Changes to a nanobody against propanediol dehydratase reactivation protein

Target sequence, from Enterobacteriaceae: MESNHNLPAIVITTLGCHISEWQHVLLGIEEEGIPWVVQEQEAGEVIYQAWLAASRSPLLVGIACDREKLIVHYKNLPHQRRFLR

Starting nanobody, numbered sequentially along the chain: QVQLVESGGGLVQAGGSLRLSCAASRSGYIAFYVGWYRQAPGKQRELVADIFMDGGTVYADSVKGRFTIARDNAKNTAYLQMNSLKPEDTAVYYCNAVFYPSRFQNLWGQGTQVTVSS

The structures here are modeled, so every effect on binding is a prediction rather than a measurement.

Trial 1. Y100G removes the side chain of the binder's Tyr100, a CDR3 residue that rests against target Asn6 and Leu7. Predicted affinity worsens greatly. The variant has no reliable pose on the target, which suggests that the starting design depends on this ring to hold CDR3 against the target's N-terminal loop.

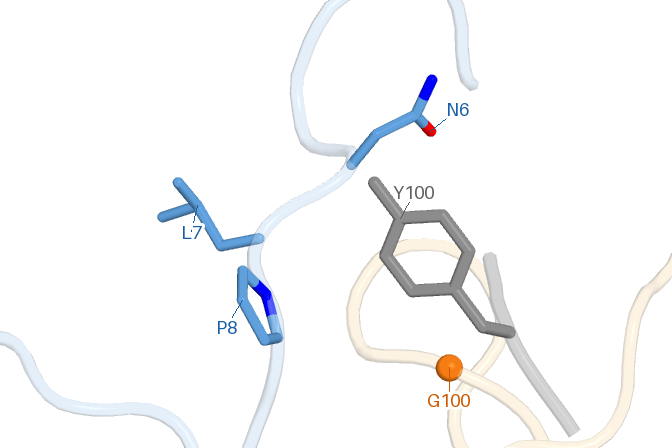
Y100G laid onto the earlier design's pose near target Asn6, Leu7 and Pro8, with the old side chain gray, the new one orange and target residues blue. In every panel, a dashed line is a polar contact in that particular model; only those that persist from model to model count as bonds in the text.

Trial 2. Y100R replaces the same tyrosine, which touches target Asn6 and Leu7, with a long, positively charged side chain. With this change, the binder's predicted affinity slips. Again the pose is uncertain. A flexible, charged arginine is probably a poor stand-in for a flat ring beside leucine, and the starting sequence remains the working design.

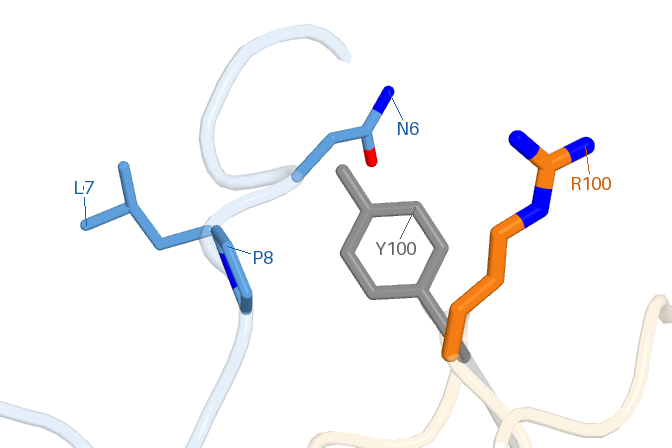
Y100R laid onto the earlier design's pose near target Asn6, Leu7 and Pro8.

Trial 3. Y33Q puts an amide in place of the binder's Tyr33, in CDR1, whose ring lies against target Arg56. The change is predicted to be highly unfavorable, and no dependable pose emerges. Aromatic rings pair well with arginine's flat, charged end, and glutamine likely offers too little surface to do the same.

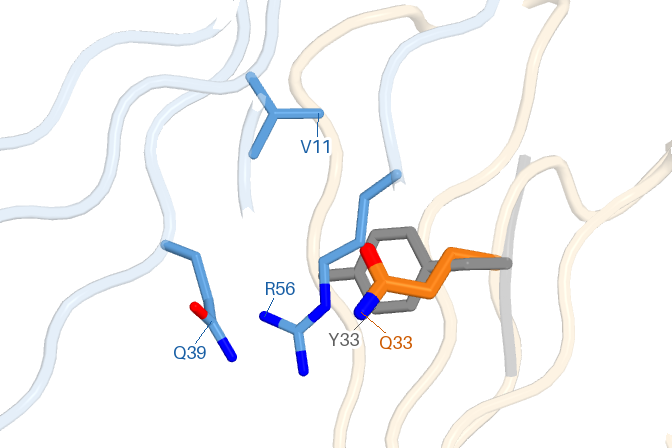
Y33Q laid onto the earlier design's pose near target Val11, Gln39 and Arg56.

Trial 4. Y33W enlarges the binder ring that meets target Arg56. This strengthens modeled binding, and the variant becomes the working design. Trp33 keeps the Arg56 contact and also reaches target Val11 and Gln39, so its broader face plausibly fills the site better. Elsewhere, binder Phe32 gains target Val37, binder Tyr37 loses a hydrogen bond to target Gln41, and binder Phe104 leaves target Leu7 and Pro8.

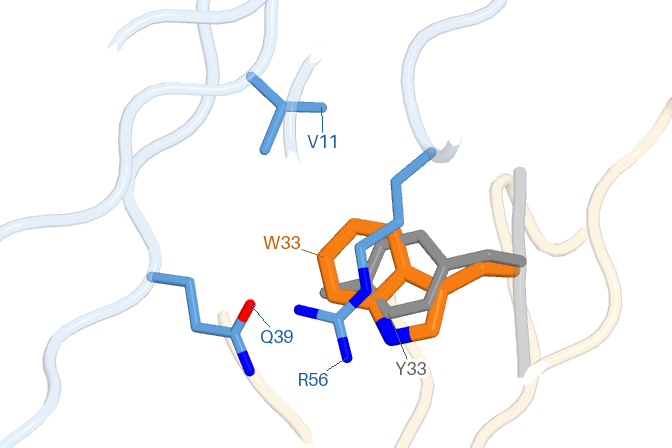
Y33W with target Val11, Gln39 and Arg56.

Trial 5. V58I+N106W enlarges two binder residues: Val58 in CDR2, which touches target Trp51, and Asn106 in CDR3, which lies against target Gln39 and hydrogen-bonds to it. Predicted affinity worsens sharply. The model cannot place the variant with confidence. Crowding or the loss of the asparagine's hydrogen bond could be responsible, but the two changes cannot be judged separately.

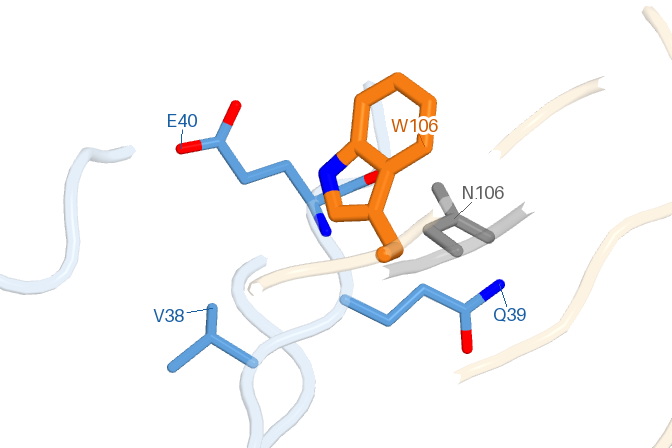
N106W with target Val38, Gln39 and Glu40.

Trial 6. N96Q lengthens the binder's Asn96, at the base of CDR3, which hydrogen-bonds to target Gln39. Here the expected affinity is roughly preserved, and the working design stays as it is. Gln96 only grazes Gln39, suggesting that in this setting the longer amide finds no better geometry and the original bond contributes little.

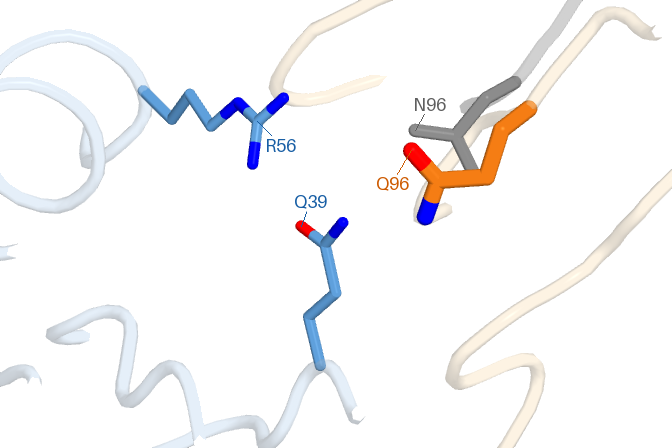
N96Q with target Gln39 and Arg56.

Trial 7. Y100G is now made alongside Trp33. In this design, binder Tyr100 hydrogen-bonds to the backbone of target Asn4 and Leu7 and lies against His5, Asn6 and Leu7. The prediction is favorable, and Gly100 joins the working design.

Glycine merely brushes target His5 and Val37, while binder Phe32 gains target Leu7 and binder Asn106 stops packing against target Gln39. Perhaps Trp33 now anchors the complex well enough that removing the tyrosine lets the loops settle differently. The contrast with trial 1 shows how much a change can depend on the rest of the binder.

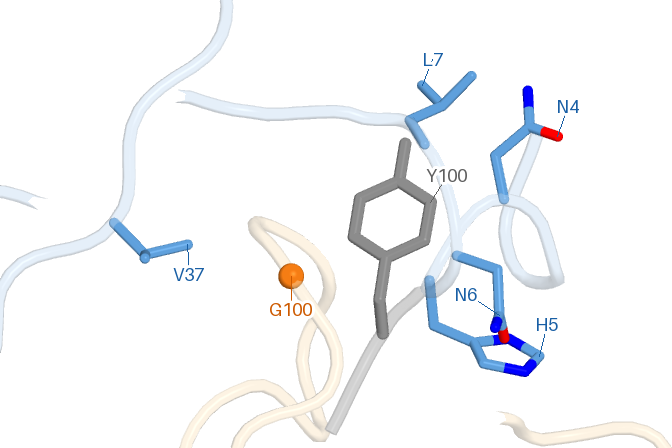
Y100G with target Asn4, His5, Asn6, Leu7 and Val37.

Trial 8. Y29F+S102G removes a hydroxyl from the binder's Tyr29 in CDR1 and the side chain from its Ser102 in CDR3, both of which touch target His5. The pair weakens predicted binding and is set aside. Neither new residue holds a lasting target contact, and binder Phe32 loses target Leu7. The hold on the N-terminal loop seems to loosen, though either change could be the cause.

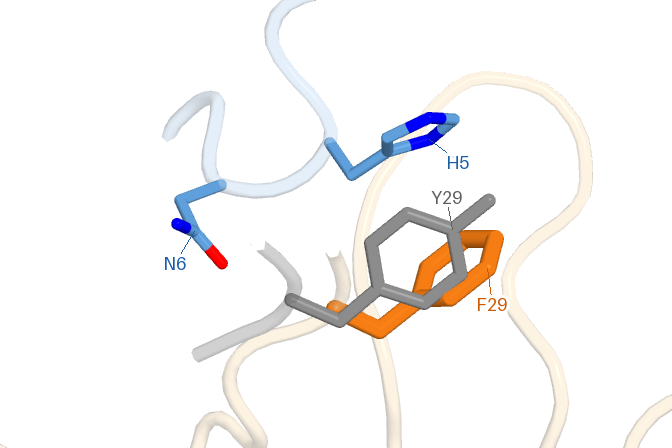
Y29F with target His5 and Asn6.

Trial 9. N96Q returns, now with Gly100 present, and binder Asn96 again starts out hydrogen-bonded to target Gln39. Predicted affinity improves, and the change is carried forward. Unlike in trial 6, Gln96 makes the hydrogen bond. The altered CDR3 may suit a longer amide, but since both residues bond to Gln39, the contacts alone do not explain the gain.

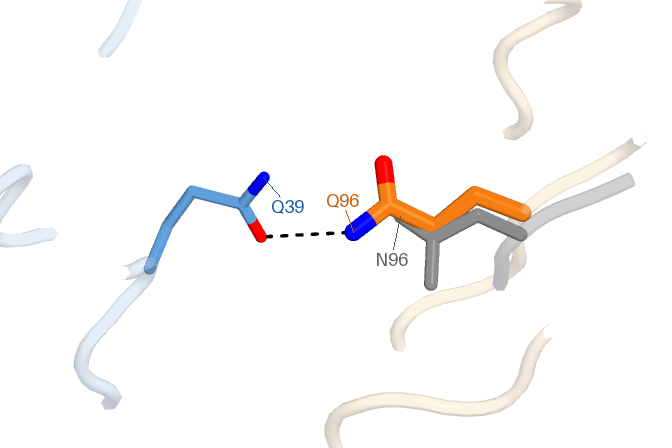
N96Q with target Gln39.

Trial 10. F32E puts a negative charge at the binder's Phe32, in CDR1, whose ring sits against target Leu7, Pro8, Ala9 and Pro58. With this change, computed affinity falls steeply. No trustworthy pose remains. These target side chains are nonpolar, so a carboxylate among them would probably shed water without finding a compensating partner.

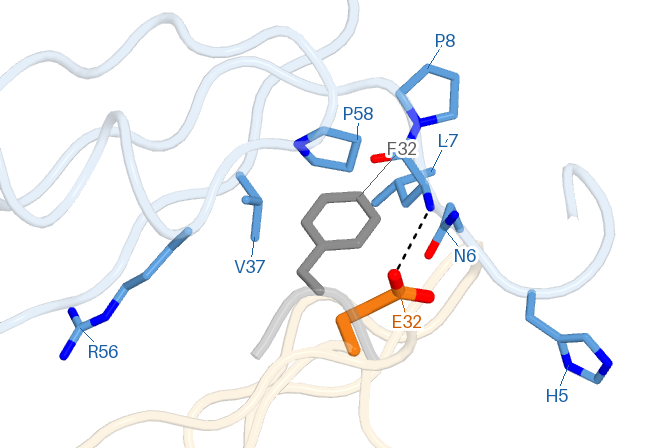
F32E with nearby target residues including Leu7, Pro8, Val37 and Pro58.

Trial 11. F99Y adds a hydroxyl to the binder's Phe99, a CDR3 residue whose backbone hydrogen-bonds to target Asn6. The change has essentially no predicted effect and is not kept. Tyr99 makes the same bond, which fits a contact that does not involve the ring.

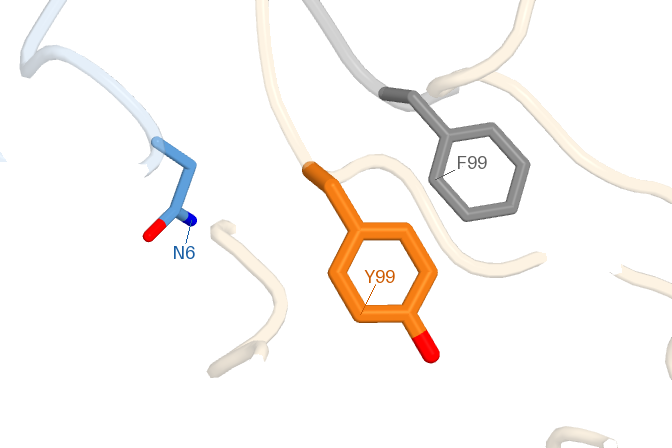
F99Y with target Asn6.

Trial 12. D50G removes the carboxylate of the binder's Asp50, in CDR2, which forms a salt bridge with target Arg56. This greatly weakens modeled binding. The variant lacks a convincing pose, likely because Arg56 loses its charge partner while still flanked by the binder's rings. Glycine may also loosen the binder's own strand.

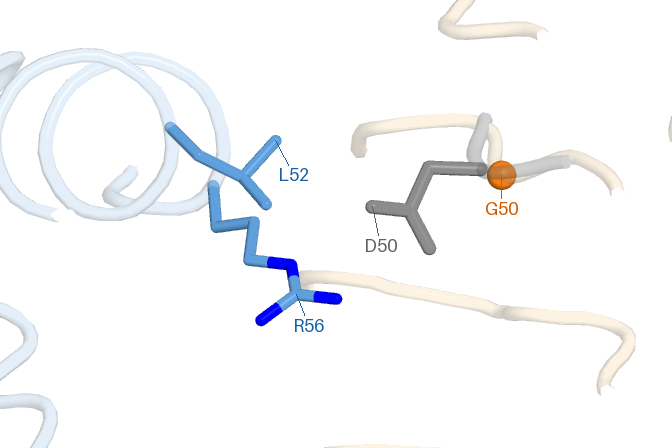
D50G laid onto the earlier design's pose near target Leu52 and Arg56.

Trial 13. G28A adds a methyl group to the binder's Gly28, in CDR1, which has only a glancing contact with target His5. Predicted affinity is about maintained, and the working design is unchanged. Ala28 skims target Asn4, and binder Tyr29 gains a contact with that residue too. Such contacts at the edge of the interface appear to be worth little.

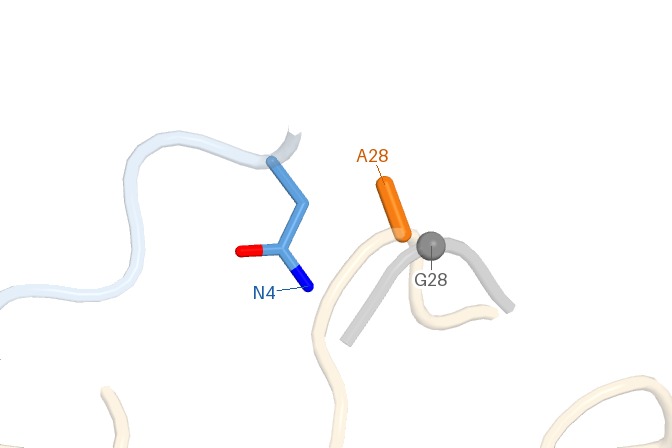
G28A with target Asn4.

Trial 14. G28T+F104D combines a change at binder Gly28, still lightly touching target His5, with one at binder Phe104 in CDR3, which by now has no stable target contact. Where both are made, predicted affinity climbs, and both enter the working design.

Neither Thr28 nor Asp104 touches the target consistently, and binder Pro101 loses target Ala9, so the contacts do not account for the result. Polar side chains may suit these positions or alter the loops' shape, but neither change can be credited alone.

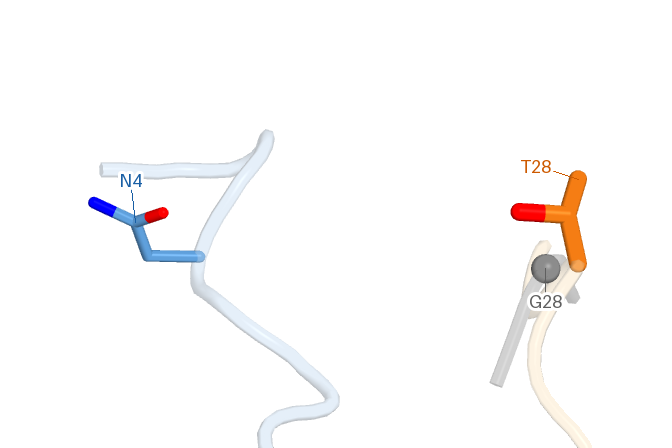
G28T with target Asn4.

Trial 15. F99W enlarges the ring of binder Phe99, whose backbone still bonds to target Asn6. The predicted effect is about neutral, so phenylalanine stays. Trp99 makes only faint contact with target Asn4 and Asn6, without the backbone bond. Taken with trial 11, this suggests that neither the choice of ring nor that bond is decisive.

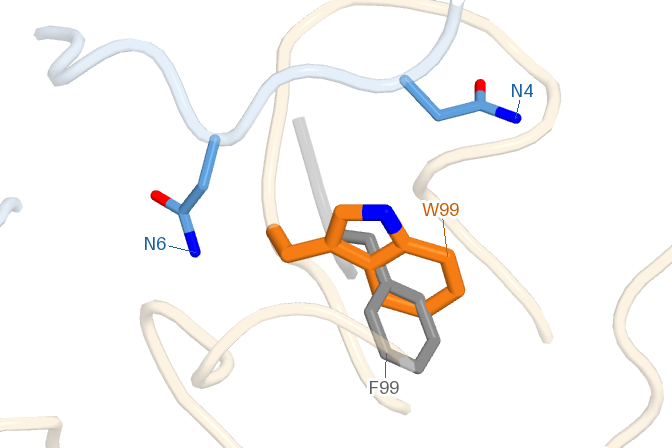
F99W with target Asn4 and Asn6.

Trial 16. F32N places a small, neutral amide at binder Phe32, which covers target Leu7, Pro8, Ala9 and Pro58. This weakens predicted binding, and the change is dropped. Asn32 retains only Pro58. The loss is milder than with glutamate, consistent with a patch that prefers a large nonpolar side chain and tolerates charge especially badly.

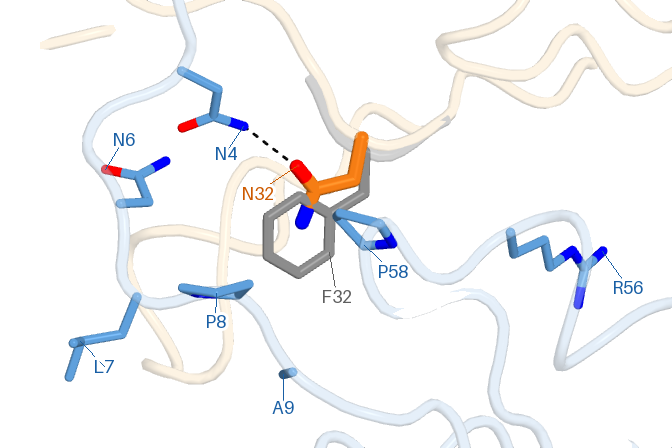
F32N with nearby target residues including Leu7, Pro8, Ala9 and Pro58.

The best design overall comes from trial 14 and carries G28T+Y33W+N96Q+Y100G+F104D. It is predicted to bind far better than the starting nanobody, with a confidently modeled interface.

Final sequence: QVQLVESGGGLVQAGGSLRLSCAASRSTYIAFWVGWYRQAPGKQRELVADIFMDGGTVYADSVKGRFTIARDNAKNTAYLQMNSLKPEDTAVYYCQAVFGPSRDQNLWGQGTQVTVSS

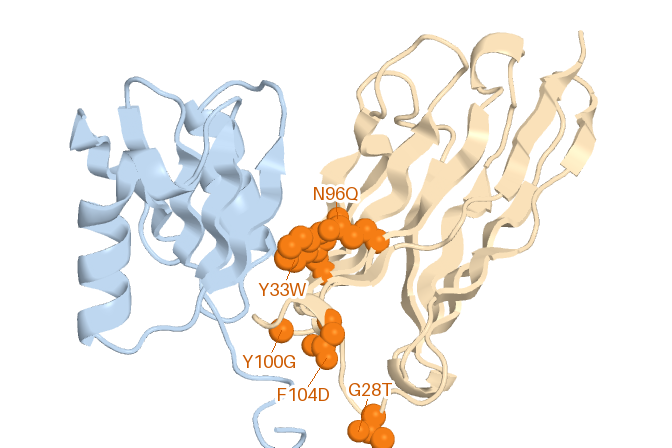
The whole final complex, with the target pale blue, the binder pale orange and the side chains that differ from the start as orange spheres.

The predictions favor a binder that surrounds target Arg56 with an acidic side chain at position 50 and a broad aromatic at position 33, where tryptophan also reaches target Val11. Binder Tyr37 and Phe52 contact the same arginine, though neither was varied. The nonpolar patch of target Leu7, Pro8, Ala9 and Pro58 calls for a large hydrophobic residue such as phenylalanine at binder position 32. Target Gln39 suits hydrogen-bonding partners, here binder Tyr37 and Gln96.

At the target's N-terminal loop, the models favor glycine at binder position 100, with glutamine at 96 helping after that, but glycine is favored only once Trp33 is present. Positions 28 and 99 tolerate the replacements tried. The predictions argue against polar or charged residues at 32, glutamine in place of the ring at 33, and removal of the charge at 50, as well as the pairs V58I+N106W and Y29F+S102G.